Student: The target is adenosylcobinamide kinase from an Oscillospiraceae bacterium: MIMVTGGAYEGKTDFVKSHFCCDIIDGRNCDFESVFTVECISNYHLLVKRLIENKQNVIEFTESLFRKNPDLIVIINEIGCGIVPLEKSDRIWREQVGKAGCMIAEKSDTVVRLICGIPTVIKGEL

The starting binder is a nanobody, numbered sequentially along its chain: EVQLVESGGGLVQAGGSLRLSCAASGSIADARFMGWYRQAPGKQRVVVASINSNGVIAYSNSVKGRFTISRDNAKNTVYLQMNSLKPEDTAVYYCWLTDKYYRKYWGQGTQVTVSS

Computed backbone of the complex, before any changes:
């Protein structure tokens, strides 16, 4: 498993496309089951939001990912930085994304962080 | 570094069957993903079937129930069994492999033509 992380609009998807030449599904609108059979998912933090909205357990879903698709490339935003959200639902989402991101990073052989389109390997190697 | 060679394509009548083979020049045991694309004339390449390192298989909706992907690690070969073929299945079929370093390889393709 590979995790690609960074702030919004930091060039994560373009990096994955150019480096891995893989097909990418979008966590914003994909079927939940499709993550178990694809090469790469973008916007995993938005998939987490949709899981919460559908009353599904984010931690259990993410654990099943390690069993069913251990080779997935996960693109996820860093959303724990900045102003704390006023709405409780946004705070819950922020926490769940943070937890899922830590789980994915632990299971990943490689973690890459993008800043302004510049990749930095923070775990493993490319 | 890994070479992939497809075989088993040809001309077949609608309702017929073909079995495609993809021979790899090296071990496929550690492959992260393996699969088949197809490309019809004037169209974009689309995924037909895939298998991951845990043996989880996916099919496109257009081939579900008709096509079967399999792998033989001892022979370093991936197969696509195509049954109940339709004229719409006419395309060049490419196998592909993603190695343990996430590098993607594909072959030169094999032509499948299904006549009505």
């Amino acid at each position: 498993m590979i995790m690609v992380t960074g702030g919004a609009y930091e060039g994560k998807t373009d990096f994955v496309k150019s480096h891995f030449c893989c097909d990418i599904i979008d966590g914003r609108n994909c079927d939940f089951e499709s993550v178990f059979t694809v090469e790469c998912i973008s916007n995993y933090h938005l998939l987490v939001k949709r899981l919460i909205e559908n009353k599904q357990n984010v931690i259990e879903f993410t654990e099943s990912l390690f069993r069913k698709n251990p080779d997935l490339i996960v693109i996820i935003n860093e959303i724990g930085c900045g102003i704390v959200p006023l709405e409780k639902s946004d705070r819950i989402w922020r926490e769940q994304v943070g937890k899922a991101g830590c789980m994915i990073a632990e299971k990943s052989d490689t973690v890459v962080r993008l800043i302004c389109g510049i990749p930095t390997v923070i775990k493993g190697e490319l | 570094e890994v070479q992939l060679v497809e075989s088993g394509g040809g001309l077949v009548q609608a309702g017929g069957s073909l079995r495609l083979s993809c021979a790899a020049s090296g071990s496929i045991a550690d492959a992260r993903f393996m699969g088949w694309y197809r490309q019809a004339p004037g169209k974009q390449r689309v995924v037909v079937a895939s298998i991951n390192s845990n043996g989880v298989i996916a099919y496109s909706n257009s081939v579900k129930g008709r096509f079967t992907i399999s792998r033989d690690n001892a022979k370093n070969t991936v197969y696509l069994q195509m049954n109940s073929l339709k004229p719409e299945d006419t395309a060049v079929y490419y196998c592909w492999l993603t190695d343990k370093y996430y590098r993607k390889y594909w072959g030169q393709g094999t032509q499948v033509t299904v006549s009505s």

Tutor: All structures and binding effects here are predictions, not measurements.

Student: Binder Arg32 forms salt bridges with target Asp71 and Asp109, and Lys104 with target Glu39. Binder Tyr102 lies against target Ile2, Phe20 and Ile73, hydrogen-bonding to the Met1 and Asp71 backbones. True or false: p.Arg32His, p.Tyr102Asn and p.Lys104Glu together strengthen binding.

Tutor: False; predicted binding gets far weaker, with no reliable pose. Losing positive charges near acidic residues and losing the tyrosine ring could both contribute.

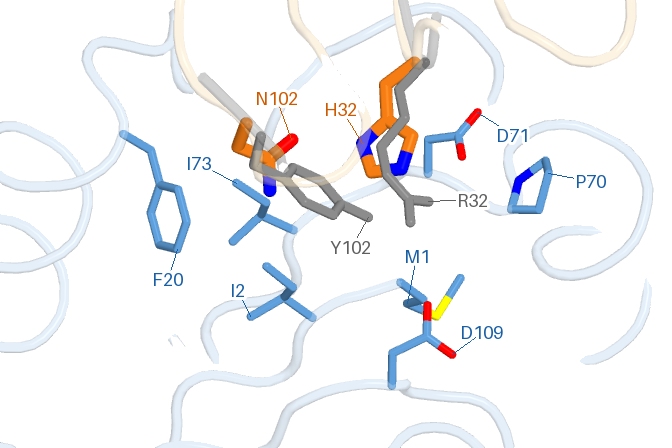
Substitutions p.Tyr102Asn and p.Arg32His overlaid on the parent's pose, with old side chains gray, new ones orange, and target residues, including Phe20 and Asp71, blue. Dashes in these pictures mark polar contacts in a single prediction; some don't hold up in repeat predictions, and the text doesn't count them.

Student: Binder Asn54 hydrogen-bonds to target Arg67's backbone and touches Pro70, while binder Thr98 grazes target Glu39. After p.Asn54Ser, p.Thr98His and p.Tyr102His, how well does it bind?

Tutor: Probably far less well, and its placement is uncertain. Tyr102 is again replaced, making it a suspect, though nothing is isolated.

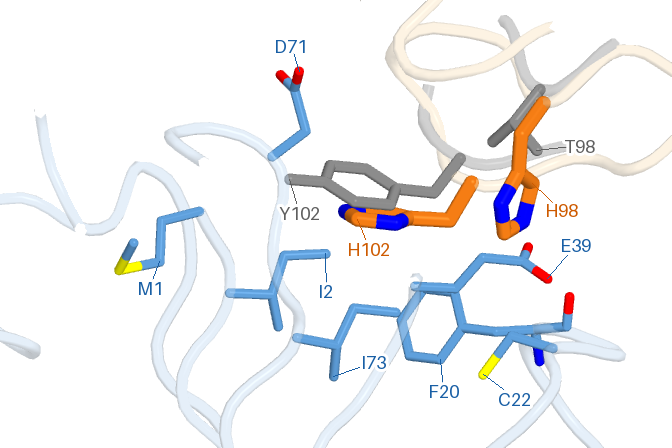
Substitutions p.Tyr102His and p.Thr98His on the parent's pose, near target Phe20, Glu39 and Asp71.

Student: Consider p.Asp30Gly with p.Phe33Tyr, in CDR1. Asp30 has no stable contact; Phe33 rests against target Val38, Glu39 and Asp71. Do they raise, lower or preserve binding?

Tutor: They preserve predicted binding, so the parent stays. Tyr33 adds hydrogen bonds to target Asn69 and the Val38 and Leu72 backbones, without evident net benefit.

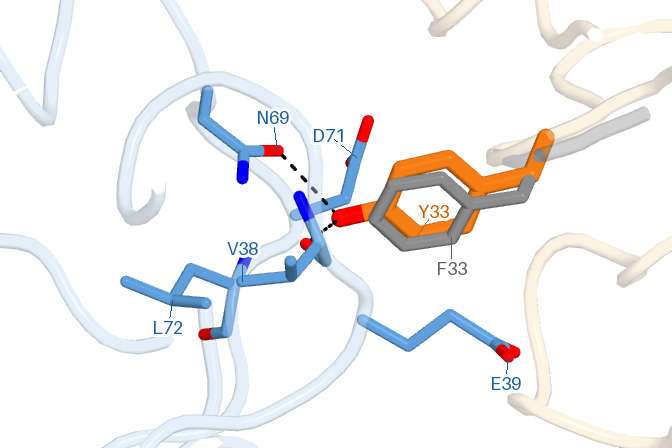
Substitution p.Phe33Tyr beside target Val38, Asn69 and Leu72.

Student: Binder Val56, in CDR2, brushes target Phe36 and Lys68. What is the expected outcome of p.Phe33Tyr with p.Val56Trp?

Tutor: Probably greatly diminished binding. Trp56 reaches target Arg67 and Lys68, but Tyr33's contacts shift and binder Trp96 leaves target Glu39. The bulky indole may displace the binder.

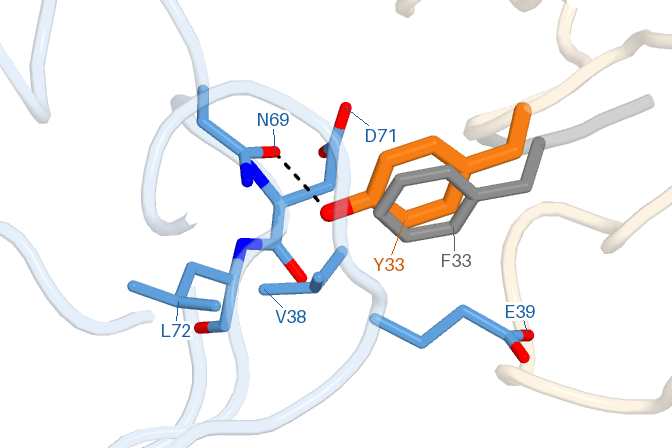
Substitution p.Phe33Tyr near target Asn69, Asp71 and Leu72.

Student: Binder Gly55 and Lys100 make no lasting target contacts. True or false: p.Phe33Tyr with p.Gly55Asp and p.Lys100Arg strengthens binding.

Tutor: True, predicted binding improves, and this becomes the parent. Tyr33 hydrogen-bonds to target Val38, Asn69 and Leu72, and Thr98 to target Glu39, though the bonds to target Asp109 and Met1 disappear. Asp55 and Arg100 make no stable contacts, so the advantage over the first Tyr33 variant has no clear source.

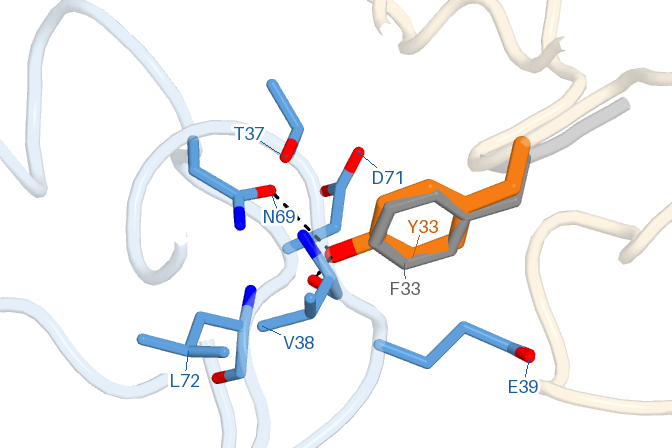
Substitution p.Phe33Tyr among target Val38, Glu39, Asn69 and Leu72.

Student: After p.Tyr33Arg and p.Lys104Trp, which replace that tyrosine and the lysine paired with target Glu39, how well does it bind?

Tutor: Probably far less well, with no dependable pose. Arginine may fit the ring's site poorly, and tryptophan cannot form a salt bridge.

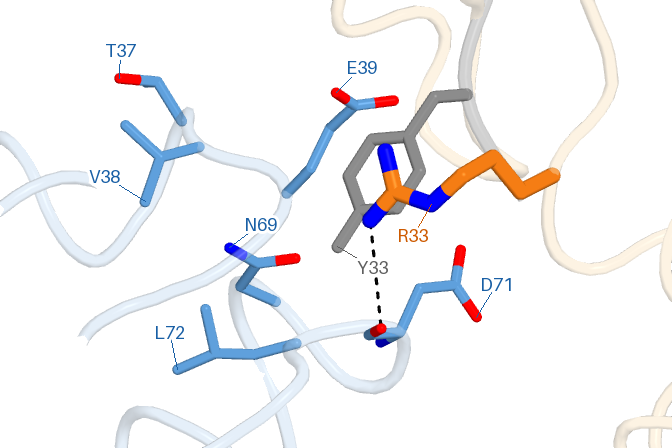
Substitution p.Tyr33Arg with target Val38, Glu39 and Asp71.

Student: Consider p.Tyr33Asn with p.Thr98Asn, changing the hydrogen-bond partners of target Asn69 and Glu39. Does binding rise, fall or hold?

Tutor: It is predicted to fall sharply, and no convincing complex emerges. Asn33 is probably too short to replace tyrosine, though Asn98 may contribute.

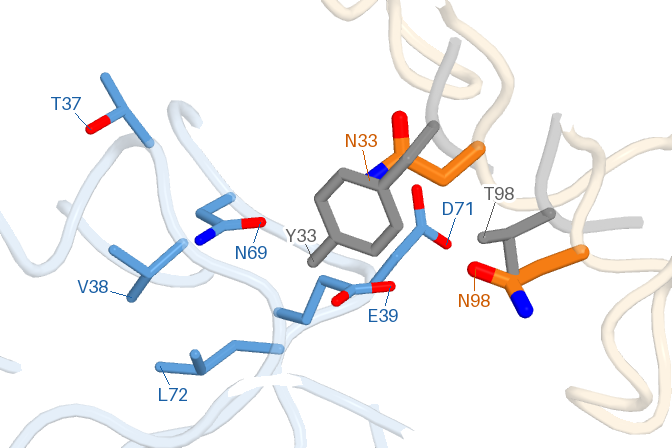
Substitutions p.Tyr33Asn and p.Thr98Asn with target Glu39 and Asn69.

Student: Binder Arg32 pairs with target Asp71, and Ser50 skims target Thr37. What is expected from p.Arg32Gln with p.Ser50Ala?

Tutor: Probably much diminished binding. Gln32 touches Asp71 without the salt bridge, Ala50 still skims Thr37, and Lys104 gains a bridge to target Asp23. The lost charge or the lost hydroxyl could be responsible.

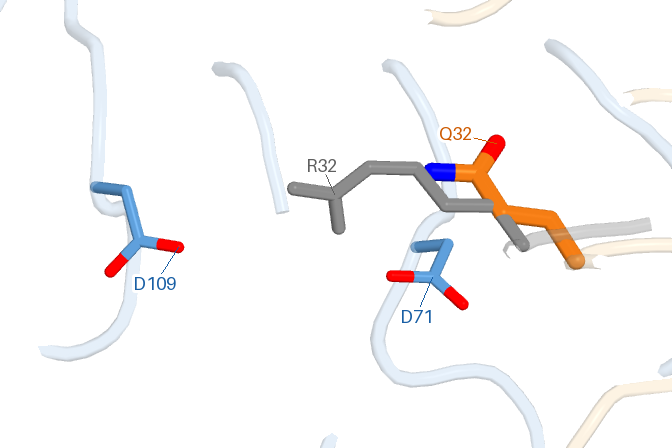
Substitution p.Arg32Gln beside target Asp71 and Asp109.

Student: Binder Asn52 hydrogen-bonds to target Lys68's backbone, and Tyr33 to neighboring target Asn69. True or false: p.Tyr33Arg with p.Asn52Thr strengthens binding.

Tutor: False; modelled binding gets far weaker, and the pose is unresolved. Lys104 remains this time, which casts more suspicion on Arg33 without clearing Thr52.

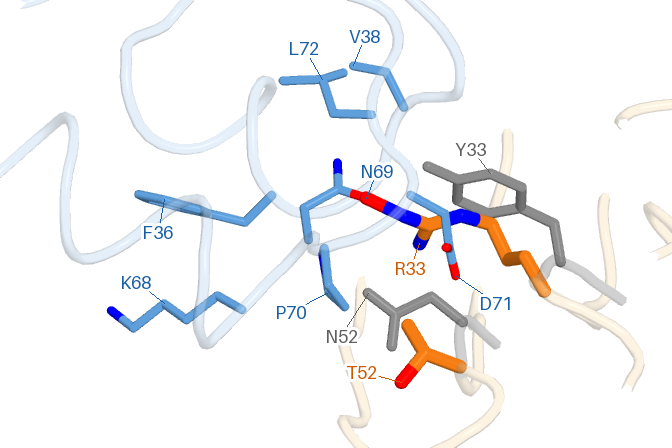
Substitutions p.Tyr33Arg and p.Asn52Thr with target Lys68, Asn69 and Asp71.

Student: Tyr102, in CDR3, covers target Ile2, Phe20 and Ile73 and bonds to Asp71's backbone. After p.Tyr102Ile alone, how well does it bind?

Tutor: Probably far less well, with no trustworthy placement. Hydrophobicity alone seems insufficient; this patch likely suits tyrosine's reach, flat ring and hydroxyl.

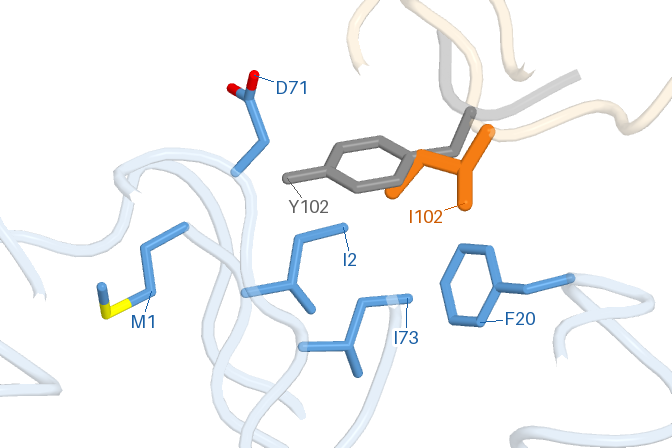
Substitution p.Tyr102Ile with target Ile2, Phe20 and Ile73.

Student: Consider p.Met34Val with p.Ala58Gly. Binder Met34 has no persistent contact, while Ala58 rests on target Thr37. Do they raise, lower or preserve binding?

Tutor: They raise predicted binding, and both carry forward. Gly58 only grazes Thr37, while binder Ser50 gains a hydrogen bond to that residue's backbone. Removing the methyl may let CDR2 settle closer, although Val34 could act indirectly.

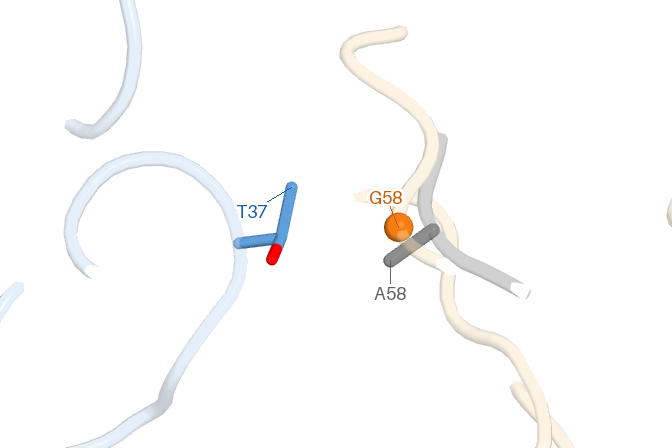
Substitution p.Ala58Gly beside target Thr37.

Student: Binder Arg32 still pairs with target Asp71, and Asn54 meets target Arg67 and Pro70. What is the expected outcome of p.Arg32Gly with p.Asn54Gly?

Tutor: Probably diminished binding. Both glycines make only glancing contact. Asn52 gains a bond to target Asn69 and Val56 meets target Phe36, but Ser50 loses its bond. The missing salt bridge and looser loops are plausible causes.

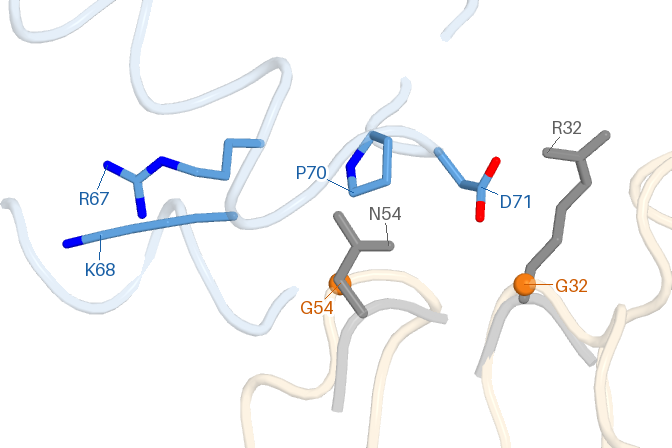
Substitutions p.Asn54Gly and p.Arg32Gly near target Arg67, Pro70 and Asp71.

Student: True or false: p.Tyr33Asn alone, replacing the partner of target Val38, Asn69 and Leu72, strengthens binding.

Tutor: False; computed binding gets far weaker. Asn33 merely brushes target Asp71, and despite some gains elsewhere, binder Ser50 and Asn52 lose bonds to target Thr37 and Phe36. The tyrosine apparently helps seat the surrounding interface.

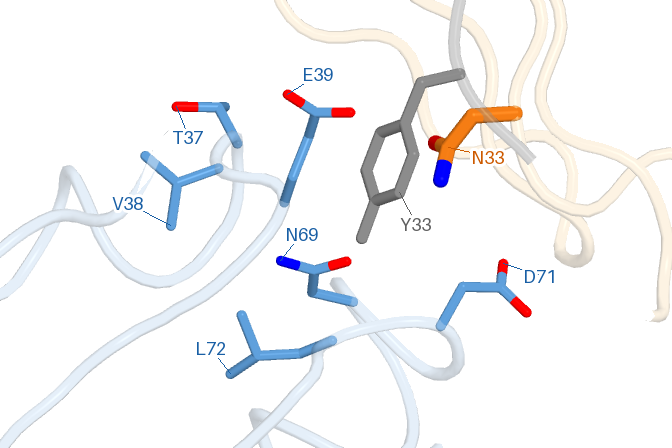
Substitution p.Tyr33Asn with target Val38, Asp71 and Leu72.

Student: Binder Gly58 lightly touches target Thr37. After p.Gly58Arg, how well does it bind?

Tutor: Probably far less well. Arg58 lies against target Thr37 and Val38, but Tyr33 loses its bond to target Leu72, Ser50 its bond to Thr37, and Val56 its contact with target Lys68. Bulk here seems to wedge the surfaces apart.

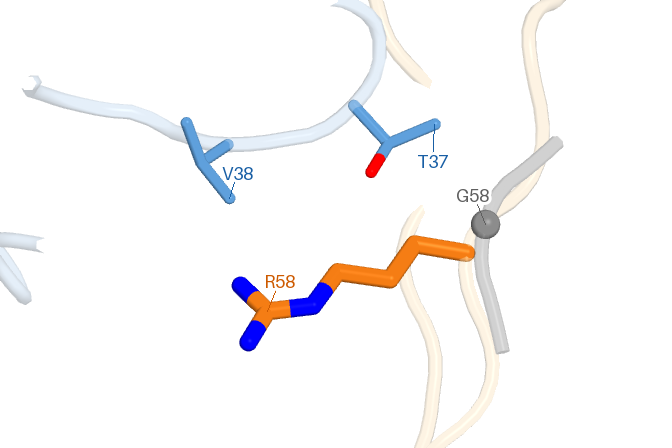
Substitution p.Gly58Arg beside target Thr37 and Val38.

Student: Consider p.Asn54Ala, replacing the amide that bonds to target Arg67's backbone and touches Pro70. Does it raise, lower or preserve binding?

Tutor: It raises predicted binding, giving a new parent. Ala54 gives up the hydrogen bond and nestles against target Lys68 and Pro70. A methyl may suit their nonpolar carbons better than an amide, which is costly to strip of water.

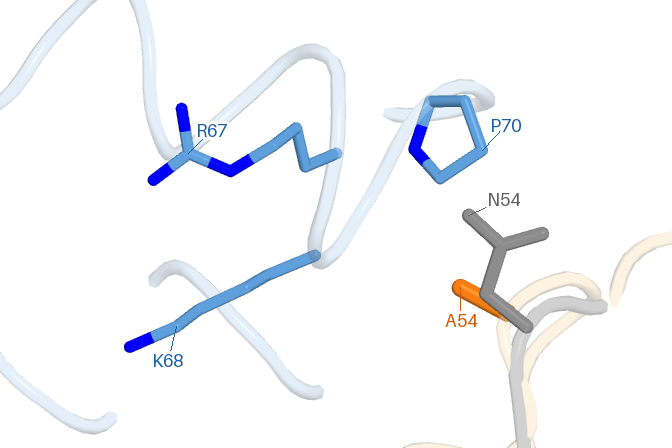
Substitution p.Asn54Ala near target Arg67, Lys68 and Pro70.

Student: Binder Ser50 bonds to target Thr37, and Tyr102 covers the patch around target Phe20. What is expected from p.Ser50Lys with p.Tyr102Arg?

Tutor: Probably greatly diminished binding. Arg102 keeps most of tyrosine's contacts, but Lys50 loses the hydrogen bond, and binder framework residue Tyr37 loses packing against target Asp23. Crowding at 50 or charge on a hydrophobic patch could explain it.

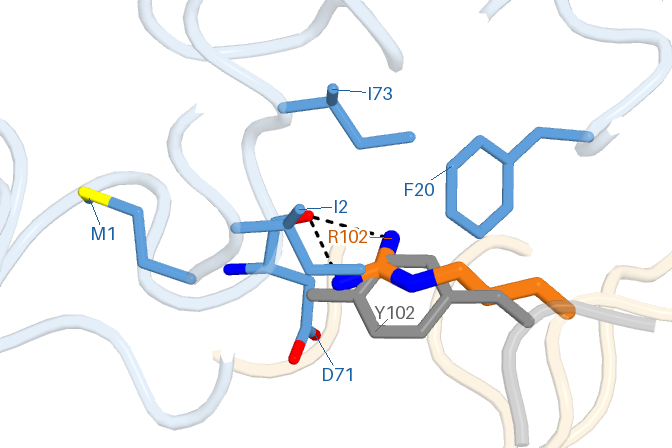
Substitution p.Tyr102Arg with target Ile2, Phe20 and Ile73.

Student: Which design is best overall?

Tutor: The one carrying p.Phe33Tyr, p.Met34Val, p.Asn54Ala, p.Gly55Asp, p.Ala58Gly and p.Lys100Arg, with a confidently modelled interface and far better predicted binding than the start: EVQLVESGGGLVQAGGSLRLSCAASGSIADARYVGWYRQAPGKQRVVVASINSADVIGYSNSVKGRFTISRDNAKNTVYLQMNSLKPEDTAVYYCWLTDRYYRKYWGQGTQVTVSS

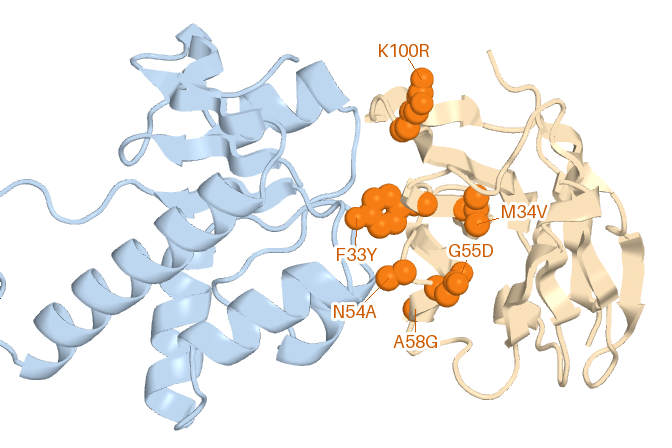
The final complex, with the target pale blue, the binder pale orange and substituted side chains as orange spheres.

Student: What does this target want from a binder?

Tutor: The predictions favor tyrosines at binder positions 33 and 102, each combining ring packing with hydrogen bonding to the target's backbone. Tyr33 sits among target Val38, Asn69 and Leu72, and Tyr102 against target Ile2, Phe20 and Ile73.

They also favor keeping Arg32 opposite target Asp71, Lys104 and Thr98 opposite target Glu39, and Ser50 and Asn52 along the target's backbone, although these are only ever changed alongside other residues. Small residues suit CDR2: alanine at 54 and probably glycine at 58. The predictions argue against replacing either tyrosine, removing those positive charges, or adding bulk at 58 and probably at 50 and 56, even when it brings new contacts.